# Designing a minibinder for UPF0102 protein GFS31_12840

The target is UPF0102 protein GFS31_12840, from Cyanobacteriota.

Target sequence: MTDACPDSPAGRDALTPAALGTLGEDLIAQWMTARGWTVRDRQWHCTYGELDLVLTQGSPQEDGIMAFVEVKTRSQGNWDADGLMAITRSKQTKLWKAAQVYLLKHPQWANAVCRFDVALVACRASLPTATRPDRYLALSDGRYLILQDYIDCAFDARR

Starting binder: METRSERFDRRLARALKRVDRLAGMFERLIEAAEDEEVLREIVEDYEEAEEELREELQDIIRDR

The predicted pose of the binder on its target:
Amino acid sequence: MTDACPDSPAGRDALTPAALGTLGEDLIAQWMTARGWTVRDRQWHCTYGELDLVLTQGSPQEDGIMAFVEVKTRSQGNWDADGLMAITRSKQTKLWKAAQVYLLKHPQWANAVCRFDVALVACRASLPTATRPDRYLALSDGRYLILQDYIDCAFDARR
Amino acid sequence: METRSERFDRRLARALKRVDRLAGMFERLIEAAEDEEVLREIVEDYEEAEEELREELQDIIRDR
């Protein structure tokens, strides 16, 4: 078992908000992969915006599920109920348009059940007692990223 | 146990559904396009997707 502050893949300096965001995405990708999801893309962008994580479960021959996951990482403390409300209607529209471009470029997945999920990642100085190993990532500076909450189907971007 | 006829029907239904969904995505993206470069990219992406679908339909019919 490594020290509480192992060498960080995020770099040599203090962790920036951007670096924490990317590590939060890493945590969610690992957490979902362990649950049978396949990561298709990360930080994918087009004219309309950026998709943090694109994951699939199942296969295109069986229609399958495609999840577009927005990962919100807080550099201090825990998320409160307002975390979900940070996804504005404008952002939801951009995500929906980006998802459609994604599917146009991957037509084998066009029949997939598509959903927009939100993952809330908190940054803490210490792990709460009995935190599951698959719900955290130790950082190089001795802190931890912790999956606080995962909200599947967090919003209905378009009907 | 799925028969040959049932397999054909299932494959065809899924392919036709895919055609319909991609056409809907294309229509919505064209309506939202703000400039000619974006429009051109959407048209090119759709043309490539349509070709893949056409090939799939031909395969399904061949395997009937």

Every structure and outcome here is a computed prediction, and none has been tested in the laboratory.

## Step 1: R18L+Y46N+E52A

The binder's Arg18 hydrogen-bonds to the backbone of target Pro107 and contacts Ala110 and Asn111. Across the binder's second helix, Tyr46 grazes target Leu104 and Glu52 rests on Pro107. What happens if all three are replaced?

The variant scores far below the starting design, which remains the current lead. No reliable binding pose emerges, and the loss cannot be assigned to any one substitution.

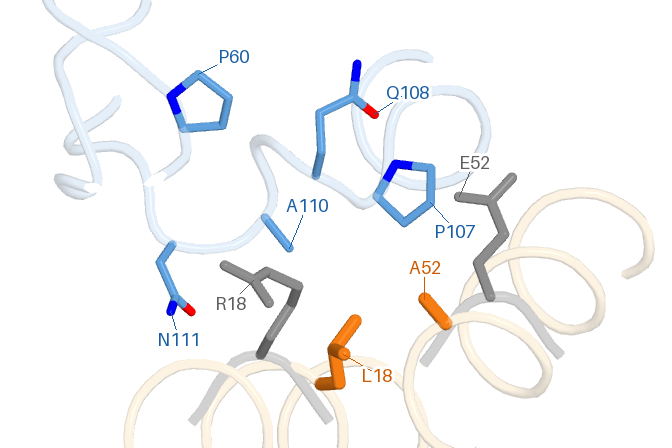
R18L and E52A overlaid on the earlier pose near target Pro107 and Asn111, with old side chains gray, new ones orange and target residues blue. Each close-up shows one of several predicted models, with close polar atoms joined by dashes; only those that persist from model to model count as bonds in the text.

## Step 2: R18T+L22S+E52D

Binder Leu22, in the first helix, lies against target Leu104, Pro107 and Ala110. How does shortening it, along with Arg18 and Glu52, affect the design?

This combination is computed to be strongly unfavorable, with no dependable placement on the target. Serine may leave that nonpolar patch uncovered, though the other substitutions could also contribute.

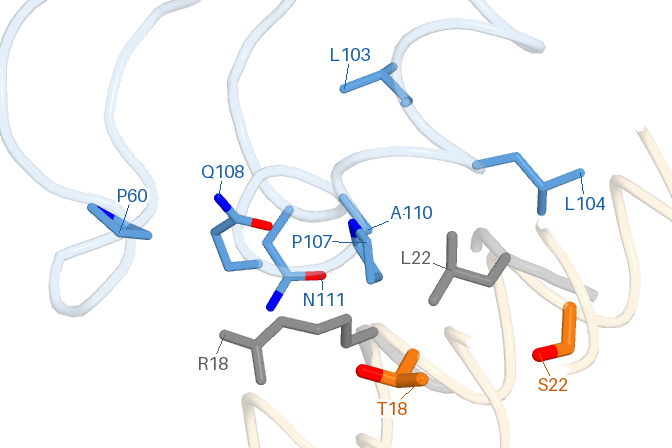
R18T and L22S overlaid on the earlier pose near target Leu104, Pro107 and Ala110.

## Step 3: R14N+R21N+D45M

In the first helix, binder Arg14 engages target Gln61, Asp63 and Asn111, while Arg21 reaches Ala110, Asn111 and Ala112. In the second, Asp45 touches target Leu104 and forms a salt bridge with Lys105. What comes of making all three neutral?

The variant comes out ahead in the prediction and becomes the current lead. Asn14 hydrogen-bonds to the same partners, Asn21 bonds to Asn111 and the Ala110 backbone, and Met45 settles against Val101 and Lys105. Binder Arg28 loses touch with target Trp96. Compact polar groups and extra nonpolar packing may both help, but this step cannot separate them.

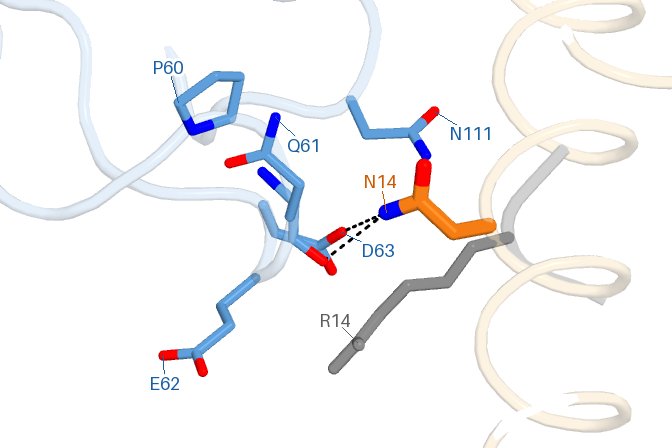
R14N beside target Gln61, Asp63 and Asn111.

## Step 4: R28F+A32R+A49V

Binder Arg28 hydrogen-bonds to target Gln100, Ala32 brushes Tyr48 and Lys97, and Ala49 sits on Pro107. How do an aromatic ring at 28 and larger side chains at 32 and 49 fare?

They score far below the current lead, and the binder finds no convincing pose. Crowding where the alanines were is plausible, but no single substitution can be blamed.

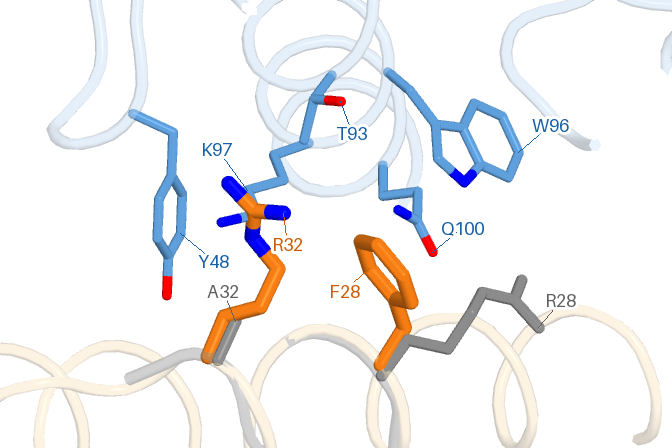
A32R and R28F overlaid on the earlier pose near target Trp96, Lys97 and Gln100.

## Step 5: A33Y

Ala33, in the loop between the binder's helices, only skims target Tyr48. What does a tyrosine do here?

It comes out far behind in the prediction. Tyr33 does pack against target Tyr48 and Lys97, and binder Asn14 gains contact with Gln61, so the contacts leave the loss unexplained. Touching more of the target does not guarantee a better design.

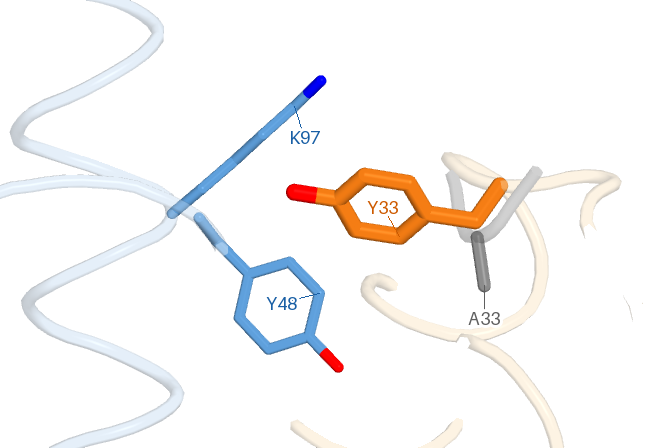
A33Y beside target Tyr48 and Lys97.

## Step 6: L22Y

Binder Leu22 covers target Leu104, Pro107 and Ala110. How does tyrosine compare on this patch?

The substitution is computed to be highly unfavorable. Tyr22 keeps Leu104 and Ala110 but loses Pro107. Binder Met25 and Phe26 now reach Leu104, while Ala49 leaves Pro107 and Arg28 trades its Gln100 bond for contact with Trp96. The large ring probably shifts the helices out of a fit that suits leucine.

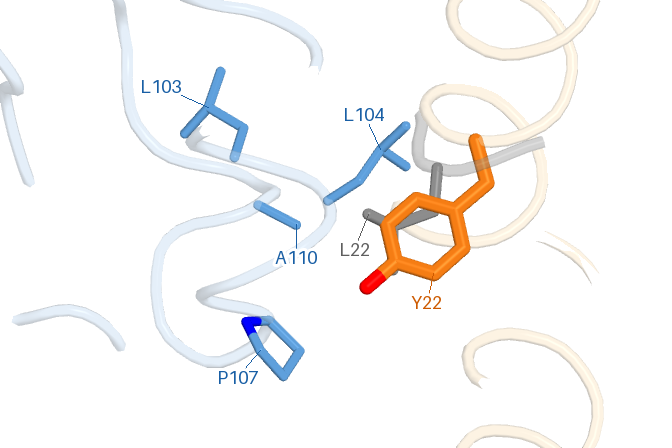
L22Y among target Leu104, Pro107 and Ala110.

## Step 7: N14D+L29M+Y46A

Binder Asn14 bonds to target Gln61, Asp63 and Asn111; Leu29 nestles among Tyr48, Lys97, Gln100, Val101 and Leu104; and Tyr46 lightly meets Leu104. What follows from changing them together?

The design scores far below the current lead, and its placement is uncertain. Asp14 could repel target Asp63, or the other substitutions could disturb packing; the causes remain entangled.

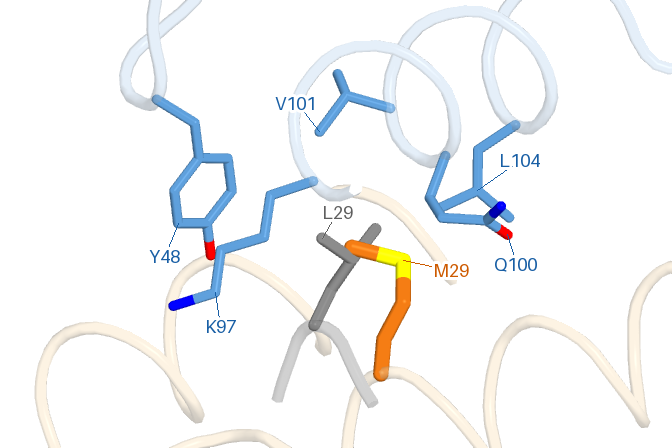
L29M near target Tyr48, Val101 and Leu104.

## Step 8: M25I

Binder Met25, in the first helix, leans on target Gln100 and Leu103. What changes with a branched side chain?

Isoleucine is computed to be favorable, and the current lead now carries it. Ile25 keeps both partners and adds Leu104, while binder Asn14 gains a hydrogen bond to the target's Pro60 backbone. The compact, less flexible side chain likely fits the neighboring leucines more snugly.

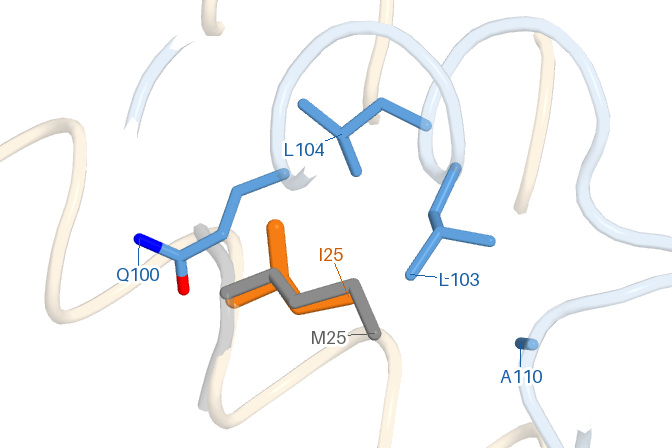
M25I against target Gln100, Leu103 and Leu104.

## Step 9: A23K+A32S+E34G

Binder Ala23 and the loop's Glu34 have no lasting target contact, and Ala32 just reaches target Lys97. What is the effect of replacing them?

The prediction is about level, so the current lead stays. Lys23 and Gly34 remain off the interface, and Ser32 grazes Tyr48 and Lys97. These changes seem too peripheral to matter much.

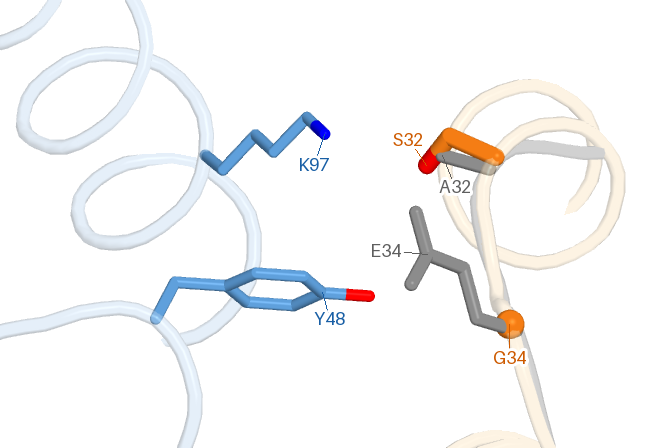
A32S and E34G with target Tyr48 and Lys97.

## Step 10: N21R

Binder Asn21 hydrogen-bonds to target Asn111 and the Ala110 backbone. What happens when the original arginine returns?

It scores below the current lead. Arg21 makes only glancing contact with those residues, and the hydrogen bonds are gone. Asparagine's shorter reach appears to suit this loop, although arginine did bond to it in the starting design.

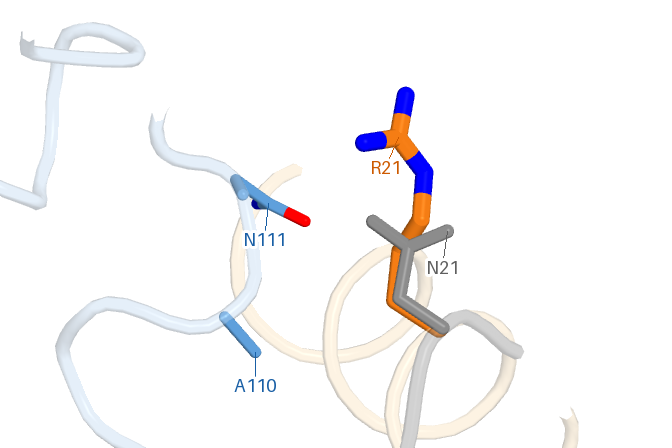
N21R beside target Ala110 and Asn111.

## Step 11: R18K

Binder Arg18 now lies along target Gln108, Ala110 and Asn111, bonding to the last through a backbone interaction. How does lysine compare?

The two come out about even, and Arg18 is kept. Lys18 preserves the Ala110 and Asn111 contacts and bonds to the Gln108 backbone, while binder Asn14 loses its Pro60 bond. Either long, basic side chain seems able to serve.

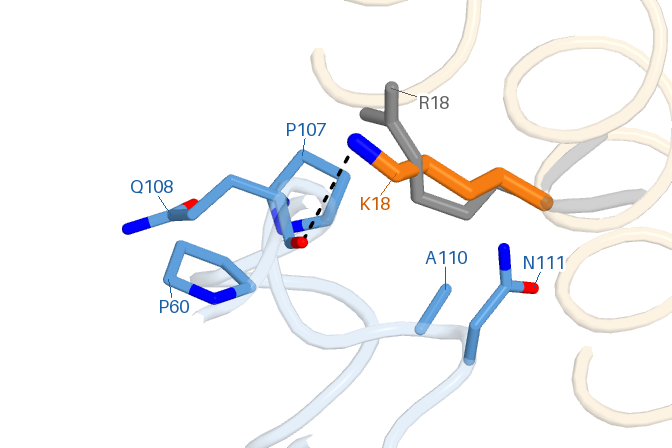
R18K near target Gln108, Ala110 and Asn111.

## Step 12: R28S

Binder Arg28 again rests on target Trp96 and hydrogen-bonds to Gln100. What does shrinking it to serine do?

The computed effect is roughly neutral, leaving the current lead unchanged. Ser28 still bonds to Gln100 but no longer reaches Trp96, suggesting that the tryptophan contact adds little.

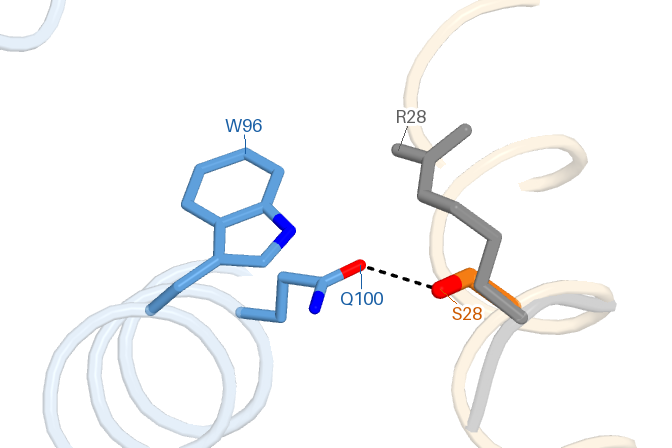
R28S with target Trp96 and Gln100.

## Step 13: I25Q

Binder Ile25 contacts target Gln100, Leu103 and Leu104. How does a polar amide fare in its place?

Glutamine comes out far behind in the prediction. It retains only Leu103, and binder Asn14 loses its bond to target Pro60. Since both methionine and isoleucine do better, this site probably calls for a hydrophobic side chain.

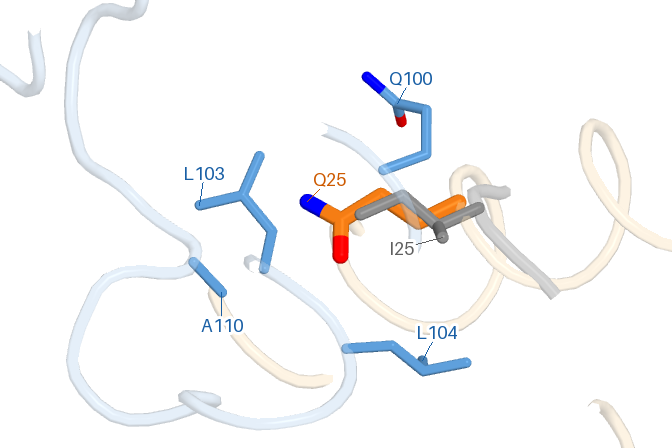
I25Q near target Gln100, Leu103 and Leu104.

## Step 14: K17R

Binder Lys17, in the first helix, forms a salt bridge with target Asp63 and touches Asn111. Does the choice of basic group matter?

Arginine scores about the same, and Lys17 stays. Arg17 reproduces both interactions, as might be expected when the positive charge and much of the reach are conserved.

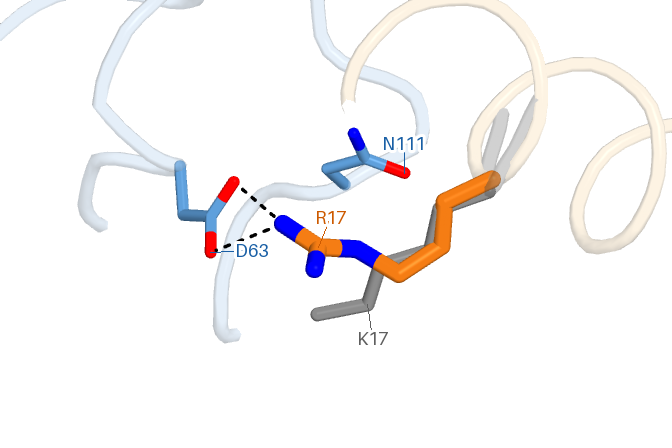
K17R beside target Asp63 and Asn111.

## Step 15: M45D

Binder Met45 spans target Val101, Leu104 and Lys105. What results from restoring the original aspartate?

The reversal is computed to be strongly unfavorable, and no trustworthy pose remains. Although Asp45 paired with Lys105 in the starting design, the current lead seems to depend on methionine covering this largely nonpolar surface. Together with step 10, this supports Met45 and Asn21 individually.

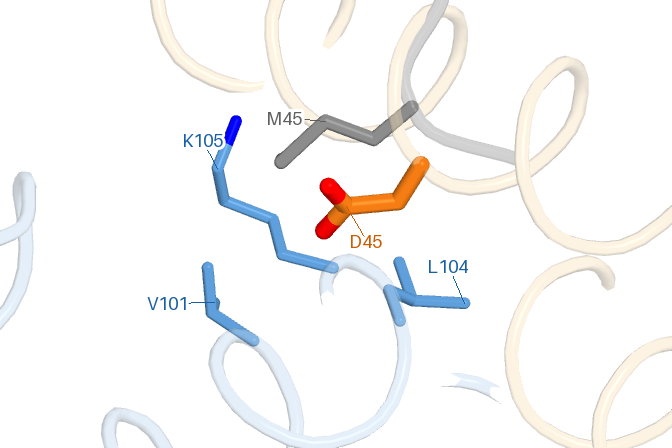
M45D overlaid on the earlier pose near target Val101, Leu104 and Lys105.

## Step 16: R10K+Y46L+A49G

Binder Arg10 brushes target Gln61, Tyr46 brushes Leu104, and Ala49 lies against Pro107. What happens when each becomes smaller?

The variant scores far below the current lead. Lys10 and Leu46 hold no persistent target contact, Gly49 only skims Leu104 and Pro107, and binder Asn14 loses its Pro60 bond. Glycine may weaken both the helix and its packing, but its share of the loss is unknown.

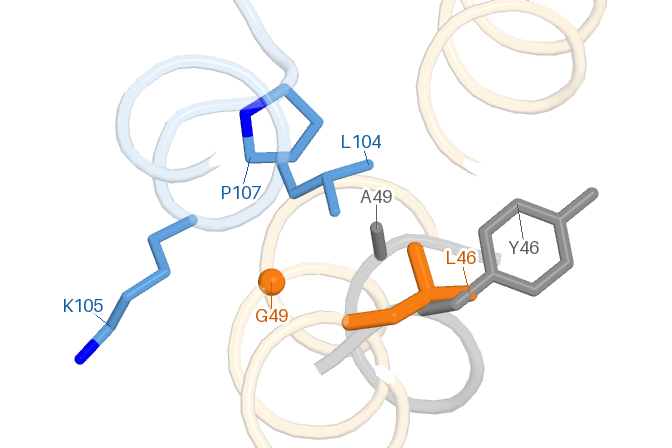
A49G and Y46L near target Leu104, Lys105 and Pro107.

## Step 17: A33E

Binder Ala33 still makes slight contact with target Tyr48. What does glutamate do at this loop position?

It comes out about level in the prediction and is not carried forward. Glu33 hydrogen-bonds to Tyr48, but an exposed bond may gain little over bonding to water.

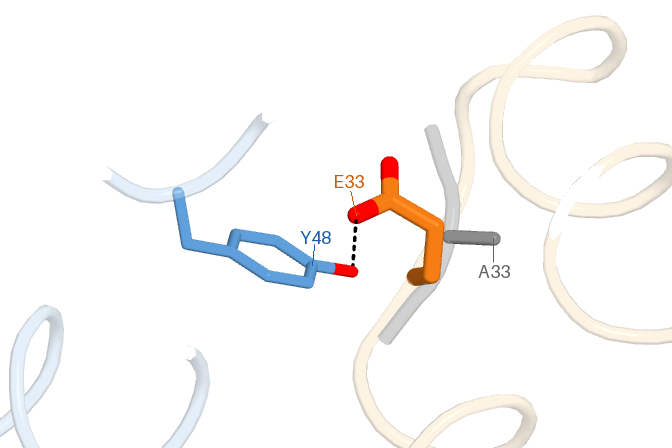
A33E beside target Tyr48.

## What the target wants from a binder

The best design carries R14N+R21N+M25I+D45M. It scores far above the starting design, and its interface is predicted with confidence.

Its sequence is: METRSERFDRRLANALKRVDNLAGIFERLIEAAEDEEVLREIVEMYEEAEEELREELQDIIRDR

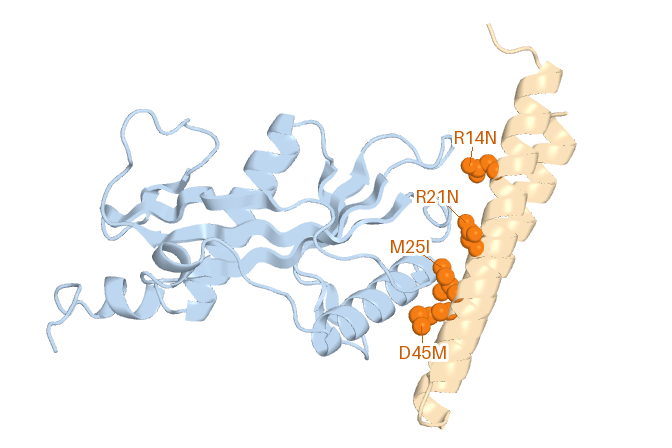
The final complex, with the target pale blue, the binder pale orange and side chains that differ from the start as orange spheres.

The predictions favor a closely fitted hydrophobic center around target Leu104, made by binder Leu22, Ile25, Leu29 and Met45. Single substitutions support leucine at 22, isoleucine at 25 and methionine at 45; Leu29 is never varied alone. Binder Ala49 and Glu52 rest on the adjacent target Pro107.

Along the target loops containing Asp63 and Asn111, the predictions favor polar partners. Binder Asn21 supplies short hydrogen bonds, and lysine and arginine serve about equally at 17 and 18. Asn14 bonds to the target backbone, though its own benefit is not isolated. At the other end, binder Glu41 bonds to target Thr47, and either arginine or serine at 28 bonds to Gln100.

The predictions argue against tyrosine at binder positions 22 and 33, glutamine at 25, and a return to Arg21 or Asp45. Changes to Tyr46 and Ala49 also deserve caution, although they fare poorly only in combinations. Overall, side chains that match the shape and polarity of the central patch are favored, while added contacts at the rim bring no computed gain.